Designing an antibody Fv against a Paenibacillaceae thioredoxin

This site on thioredoxin from Paenibacillaceae asks a binder to handle mixed chemistry: exposed nonpolar side chains lie among loop backbone groups that can form hydrogen bonds, with charges of both signs nearby.

Target sequence: MLQEWKKEENDFVALYFYTPLCGTCKVGERMLEVVQVALPEVKIYKVNINLHVEWAHEWKIESVPCLVVVKGGKVVEKRYAMQSVGHLYELLKEKLG

Starting Fv: VH: DVQLQESGPSLVKPSQTLSLTCSVTGDSIDRDDWSWIRKFPGNRLEYMGYVEDDGEADYNPSLKSRISITRDTSKNQYYLDLNSVTTEDTATYYCANAAFDYWGQGTLVTVSA VL: DIVLTQSPATLSVTPGNSVSLSCRASQSVISFLHWYQQKSHESPRLLIKYASSRESGIPSRFRGRGRGTRFRLSINSVETEDFGMYFCQQVLQDPLTFGGGTKLEIK

Computed backbone of the complex, before any changes:
Amino acid sequence: MLQEWKKEENDFVALYFYTPLCGTCKVGERMLEVVQVALPEVKIYKVNINLHVEWAHEWKIESVPCLVVVKGGKVVEKRYAMQSVGHLYELLKEKLG
Amino acid sequence: DVQLQESGPSLVKPSQTLSLTCSVTGDSIDRDDWSWIRKFPGNRLEYMGYVEDDGEADYNPSLKSRISITRDTSKNQYYLDLNSVTTEDTATYYCANAAFDYWGQGTLVTVSA
Amino acid sequence: DIVLTQSPATLSVTPGNSVSLSCRASQSVISFLHWYQQKSHESPRLLIKYASSRESGIPSRFRGRGRGTRFRLSINSVETEDFGMYFCQQVLQDPLTFGGGTKLEIK
Repeated sequence: MLQEWKKEENDFVALYFYTPLCGTCKVGERMLEVVQVALPEVKIYKVNINLHVEWAHEWKIESVPCLVVVKGGKVVEKRYAMQSVGHLYELLKEKLG
Repeated sequence: DVQLQESGPSLVKPSQTLSLTCSVTGDSIDRDDWSWIRKFPGNRLEYMGYVEDDGEADYNPSLKSRISITRDTSKNQYYLDLNSVTTEDTATYYCANAAFDYWGQGTLVTVSA
Repeated sequence: DIVLTQSPATLSVTPGNSVSLSCRASQSVISFLHWYQQKSHESPRLLIKYASSRESGIPSRFRGRGRGTRFRLSINSVETEDFGMYFCQQVLQDPLTFGGGTKLEIK
């Protein structure tokens, strides 16, 4: 299970923005759980937008699910389409460097 | 196809607990989050809360002191308990899934002495 | 709580004409606004998610638009099956809230 993000500072983090009442969010979370096992060096967290409305405004999240990758304090990827486990794996591996 | 059906009493006395059941067919309740919504006379809708696929629940703060949403995976059912009801709790109660794309038919519950 | 105000309360229309229903939020909900239809003696039906995304199976005559605090649902060439109640719902901030509804009725 992905952990809720506790706003700790990380050099590289993937943030999965979701709401509890979102069917497609469950599918994307399960894909990222598989990716987390395959890439244990990547920190993947989930963020409940209903509890963090300020983040939705700040990061301009327009719908859920939304994956945001932060590297060195900067957003390097924001996407709304999760596509597949393989696609997410390659994305995160590429961004990790 | 997923189908939801509410069941329970249509009449409840003030100060009692309103207890409703949502029976789910076509999918396992372990695979989604499940919510309760009610519609008051005059067409006002209120979101009440939900139970997650792992059994954890979250509630509208206005109801938090008197609401409980639980589930029984062996029966593929989830439940609403609303304590200490008043006539202001008279409403049609709906169950629905997380995306609100499957709703039950609704059941009218009247709270009257 | 975020209050959603729908207007008009009732909208009378002759089939074949087009209408636009309004939903105004007390504070920005970005695009986290859904639209529902509810016909007499039926449960609500999800029409539009995230301001503008039509749910599967919803006719293209239904269109949502808006962002922030102002949202509209348009129905081009109203059909007889379209009469009923329409509700907006914000899904950004707990507690999730609904508008008071607009009744679409035959003129």

All structures and binding effects here are computed predictions, not measurements. Binder residues carry H: for the heavy chain or L: for the light chain, and target residues have no prefix. Numbering is sequential along each chain, not by an antibody scheme. Each variant is made from the working design, the best one so far.

1. Problem: L:Y50P/L:L96D replaces a CDR-L2 tyrosine resting on S63 and V64, and a CDR-L3 leucine that grazes L21 and N50. Would adopting this variant improve predicted binding? Solution: No, it is a large setback. The variant cannot be placed reliably on the target. Losing the aromatic ring or putting a charge near nonpolar L21 could be responsible, but this pair cannot separate them.

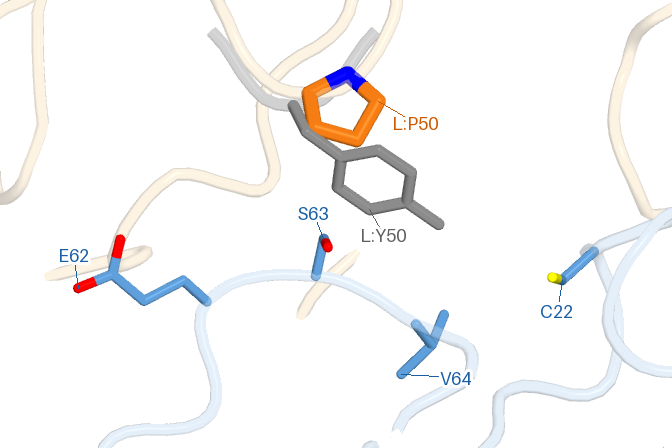
L:Y50P, overlaid on the earlier pose, with the old side chain gray, the new one orange, and target residues C22, E62, S63 and V64 blue. Only one of the repeated predictions is pictured each time, with dashes for its possible hydrogen bonds; the text goes by what most predictions agree on, which may be fewer bonds.

2. Problem: L:I30L changes a CDR-L1 isoleucine that touches A56, H57 and E62. Would it make modelled binding worse or better? Solution: Worse. Leucine keeps A56 and H57 but loses E62, and neighboring L:S31 trades its hydrogen bond to the E62 backbone for simple contact. Moving the side chain's branch point probably disturbs the fit against this target loop.

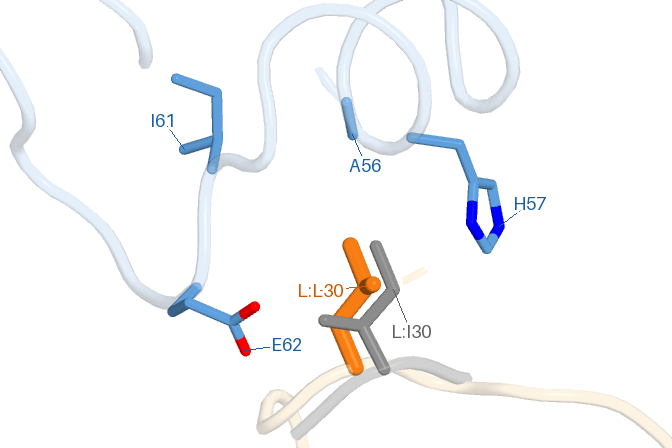
L:I30L with target residues A56, H57, I61 and E62.

3. Problem: H:Y50E/L:L96W replaces the CDR-H2 tyrosine covering P20 and L21, and the leucine at the fringe of L21 and N50. Is predicted binding lower or higher afterward? Solution: Much lower. No dependable binding arrangement emerges. Glutamate may suit the nonpolar patch poorly, and tryptophan may crowd it, though neither is tested alone.

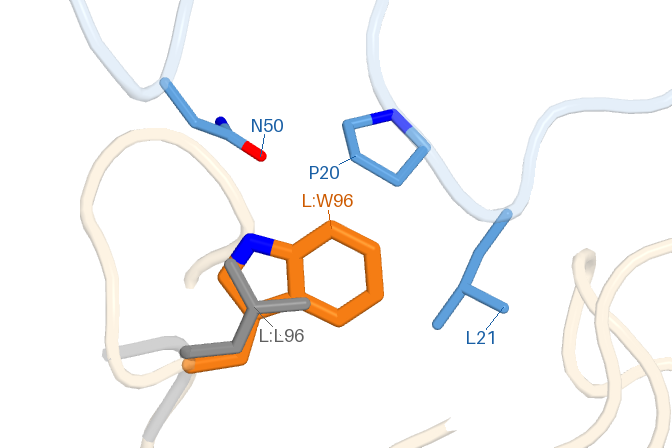
L:L96W with target residues P20, L21 and N50.

4. Problem: L:S31I replaces the CDR-L1 serine that hydrogen-bonds to the E62 backbone. Is this variant expected to bind worse than the working design? Solution: Yes, far worse. Its position on the target becomes uncertain. Isoleucine has no hydroxyl to offer and probably adds bulk where there is little room.

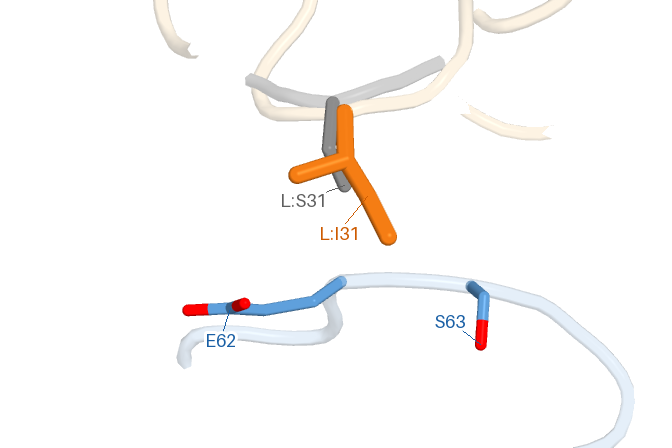
L:S31I, overlaid on the earlier pose, with target residues E62 and S63.

5. Problem: H:D33T changes a CDR-H1 aspartate that forms a salt bridge with K26. Which is predicted to bind more tightly, the variant or the working design? Solution: The variant, which becomes the working design. Threonine hydrogen-bonds to the P20 backbone and lies against L21, while H:D53 gains packing against K26 and L:L96 against L21. A small neutral residue with both a hydroxyl and a methyl seems to suit this loop better than a carboxylate.

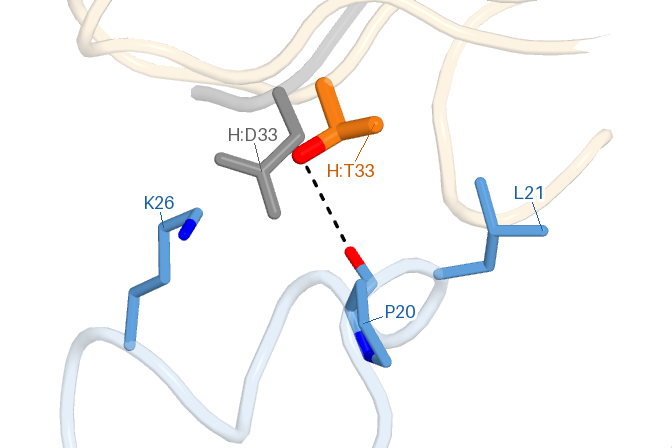
H:D33T with target residues P20, L21 and K26.

6. Problem: L:Y50P, on its own, removes the tyrosine now resting on S63. Would switching to this variant improve computed binding? Solution: No, it is a setback. Proline only brushes E62 and S63, probably leaving that loop less covered. The milder loss than in variant 1 suggests that L:L96D contributed there, although the backgrounds differ.

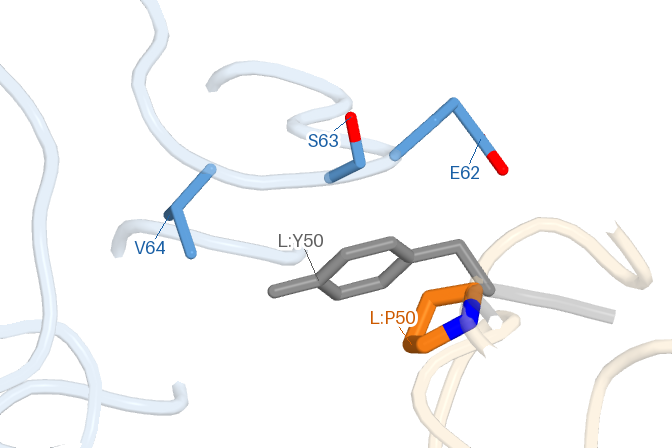
L:Y50P with target residues E62, S63 and V64.

7. Problem: H:A99G trims a CDR-H3 alanine in faint contact with G23. Would predicted binding get worse or better? Solution: Better, and the mutation is carried forward. Glycine forms a backbone-to-backbone hydrogen bond with L21, although L:L96 loses its packing there. Removing the methyl may let the binder's loop approach more closely or adopt an easier conformation.

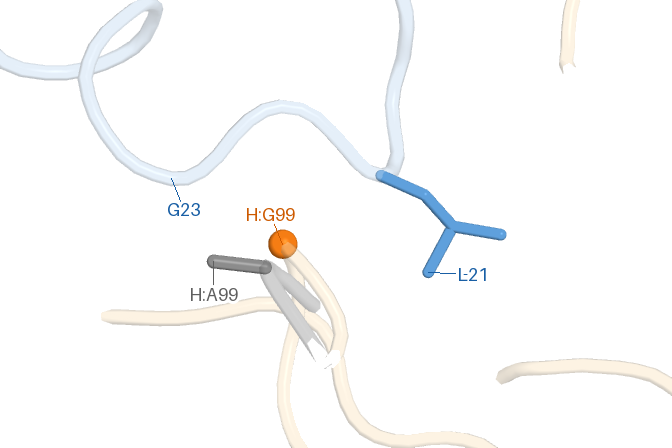
H:A99G with target residues L21 and G23.

8. Problem: H:A98G trims the adjacent alanine, which sits against L21. Is modelled affinity lower or higher? Solution: Essentially the same, so the alanine stays. Glycine only skims L21 and C22, and the H:G99 hydrogen bond disappears. Meanwhile H:T33 gains a hydrogen bond to K26 and L:L96 returns to L21, so the gains plausibly offset the losses.

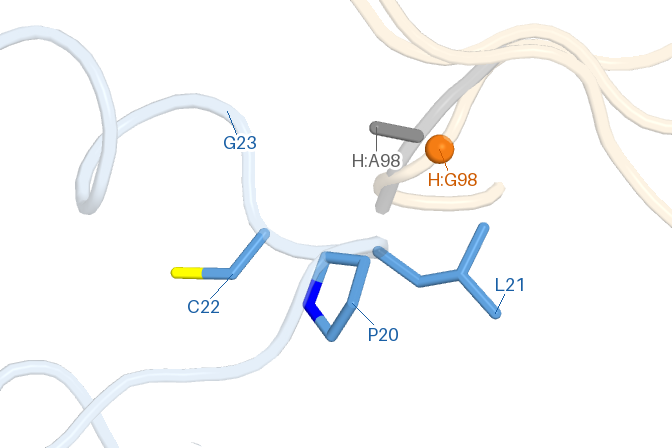
H:A98G with target residues P20, L21, C22 and G23.

9. Problem: L:F32L replaces a CDR-L1 phenylalanine spanning I49, I61, E62, S63 and V64. Is the variant predicted to bind worse than the working design? Solution: No, they are comparable, and phenylalanine is retained. Leucine still reaches I49, E62 and S63, while the H:G99 hydrogen bond is lost. A smaller hydrophobic side chain apparently covers enough of this patch.

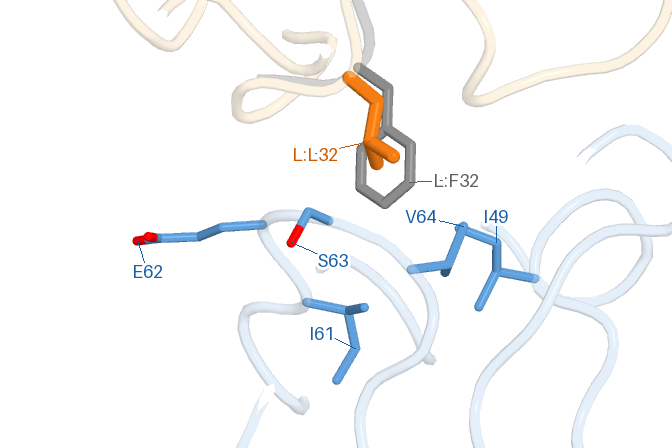
L:F32L with target residues I49, I61, E62, S63 and V64.

10. Problem: L:L92D changes a CDR-L3 leucine that leans on V53 and hydrogen-bonds through its backbone to N50. Which is expected to bind more tightly, this variant or the working design? Solution: The working design, by a wide margin. The variant yields no trustworthy complex. Aspartate likely gives up the nonpolar contact and is costly to strip of water beside V53.

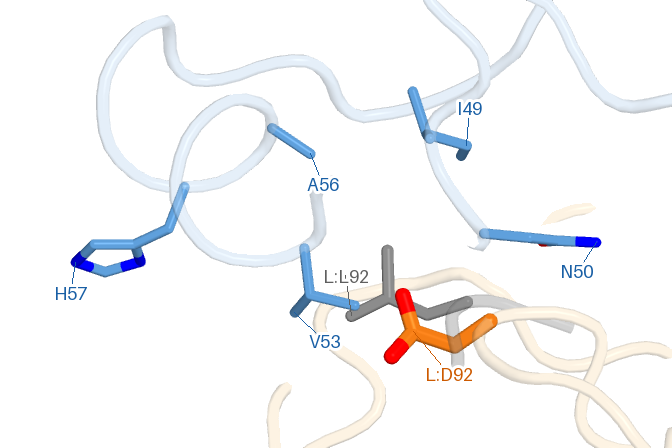
L:L92D with target residues I49, N50, V53, A56 and H57.

11. Problem: L:S53T alters a CDR-L2 serine with no consistent target contact. Would taking this variant improve predicted binding? Solution: No, it is a lateral change and is not kept. Threonine makes no lasting contact either, so its extra methyl presumably has nothing to act on.

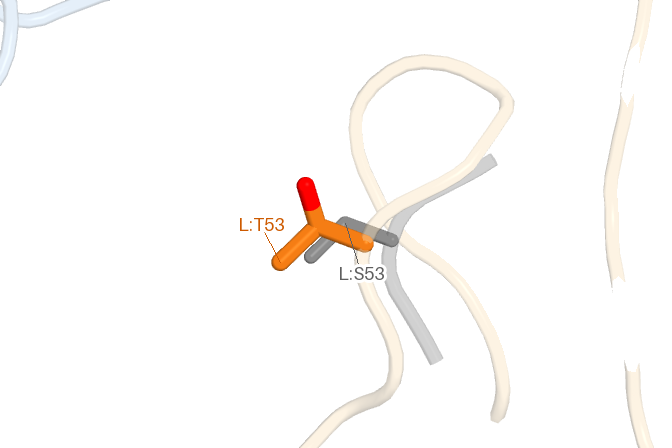
L:S53T, with no target residue close enough to draw.

12. Problem: H:F100Y adds a hydroxyl to a CDR-H3 ring lying against L21. Would that make computed binding worse or better? Solution: Neither, and the working design stands. Tyrosine also meets L21, suggesting that the ring supplies the contact and the hydroxyl is merely tolerated.

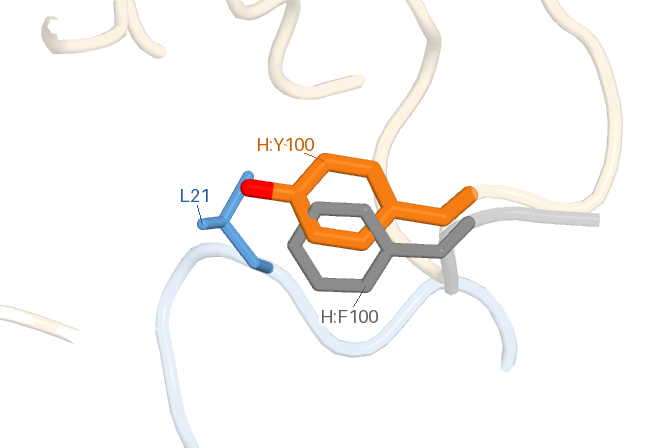
H:F100Y with target residue L21.

13. Problem: H:T33F/L:D94Q replaces the threonine that touches P20 and L21 and bonds to the P20 backbone, plus a CDR-L3 aspartate against N50. Is predicted affinity lower or higher? Solution: Lower. Phenylalanine contacts P20, L21 and K26, and glutamine stays on N50, but the hydrogen bonds from H:T33 and H:G99 are gone. The large ring may hold the target loop away, though the glutamine's share is unknown.

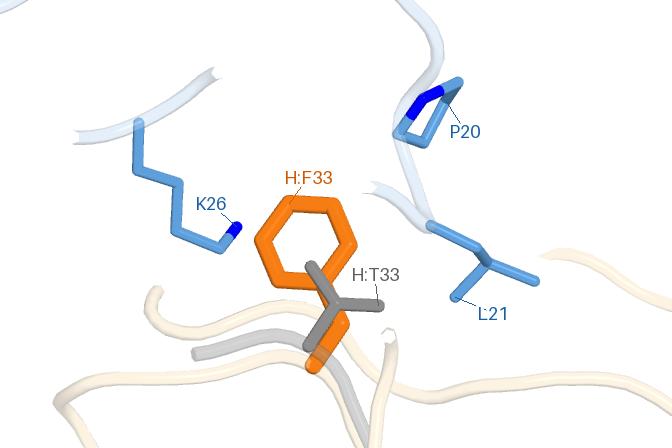
H:T33F with target residues P20, L21 and K26.

14. Problem: H:T33E/L:F32N changes that same threonine on P20 and L21, and the phenylalanine covering I49 and I61 through V64. Is modelled binding worse than the working design's? Solution: Yes, much worse. No reliable placement is found. Both mutations bring strongly polar groups to largely nonpolar surfaces, so either or both could explain the loss.

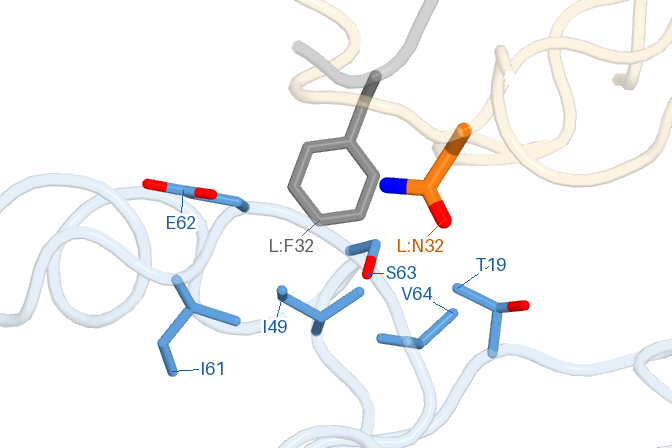
L:F32N with target residues T19, I49, I61, E62, S63 and V64.

15. Problem: L:V91T/L:D94L replaces a CDR-L3 valine whose backbone hydrogen-bonds to N50, and the aspartate touching N50. Which has the tighter predicted binding, the variant or the working design? Solution: The variant, and both mutations are kept. The new residues preserve those N50 contacts, and L:L96 settles against L21 again. Removing a partly buried charge may help, but the contacts explain little, and neither mutation can be credited alone.

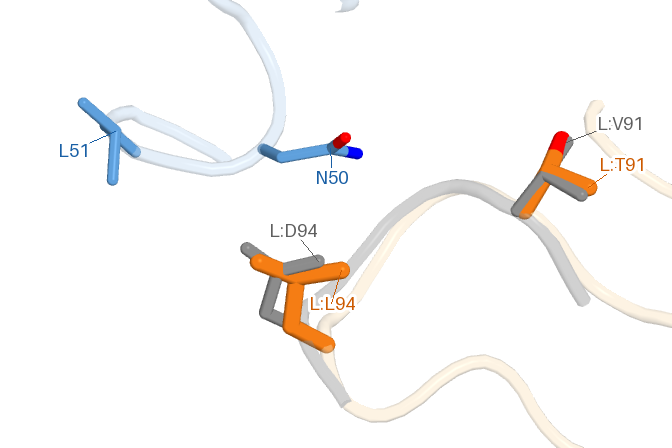
L:V91T/L:D94L with target residues N50 and L51.

16. Problem: H:G99W replaces the glycine whose backbone bonds to that of L21. Would exchanging the working design for this variant improve expected binding? Solution: No, it is a setback. Tryptophan reaches G23 and T24, but the backbone bond is lost and H:F100 comes off L21. Its bulk probably displaces CDR-H3, consistent with glycine also outperforming alanine here.

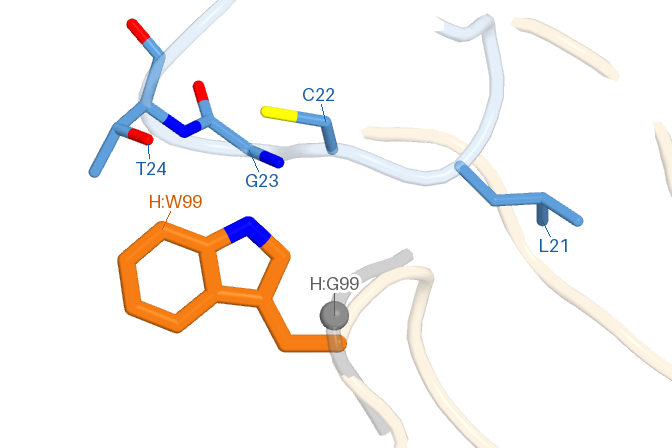
H:G99W with target residues L21, C22, G23 and T24.

The best design overall is variant 15, which carries H:D33T/H:A99G/L:V91T/L:D94L. It is predicted to bind far better than the starting Fv, and its interface is modelled with confidence.

Final Fv: VH: DVQLQESGPSLVKPSQTLSLTCSVTGDSIDRDTWSWIRKFPGNRLEYMGYVEDDGEADYNPSLKSRISITRDTSKNQYYLDLNSVTTEDTATYYCANAGFDYWGQGTLVTVSA VL: DIVLTQSPATLSVTPGNSVSLSCRASQSVISFLHWYQQKSHESPRLLIKYASSRESGIPSRFRGRGRGTRFRLSINSVETEDFGMYFCQQTLQLPLTFGGGTKLEIK

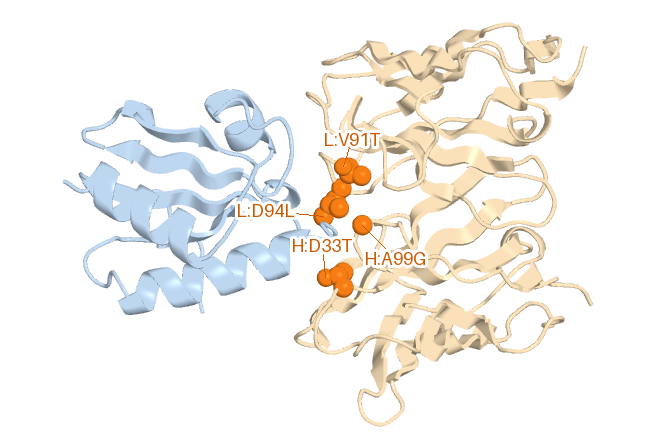
The whole final complex, with the target pale blue, the binder pale orange, and side chains that differ from the start as orange spheres.

The predictions favor a largely nonpolar enclosure for the target's P20 and L21, built from H:T33, H:Y47, H:Y50, H:A98, H:F100 and L:L96. Small residues do best beside this loop's backbone: threonine at H:33 and glycine at H:99. The glycine's advantage may owe more to size or flexibility than to its hydrogen bond, which two variants lose without evident cost. H:100 accepts phenylalanine or tyrosine, and H:98 alanine or glycine.

On the light chain, the predictions favor hydrophobic coverage: isoleucine at L:30 against A56 and H57, phenylalanine or leucine at L:32 against I49, tyrosine at L:50 against S63 and V64, and leucine at L:92 against V53. The backbones of L:91 and L:92 hold N50, with L:T91 and L:L94 favored as a pair. Salt bridges from H:D53 to K26 and L:R67 to E62 persist, while H:R31 sits near the like-charged R30; none of these three is tested by mutation.

The changes that the predictions discourage are aspartate at H:33 or L:92, tryptophan at H:99, leucine at L:30, isoleucine in place of the small polar L:S31, and proline at L:50. Paired mutations suggest, less firmly, avoiding new acidic side chains anywhere in the enclosure around L21.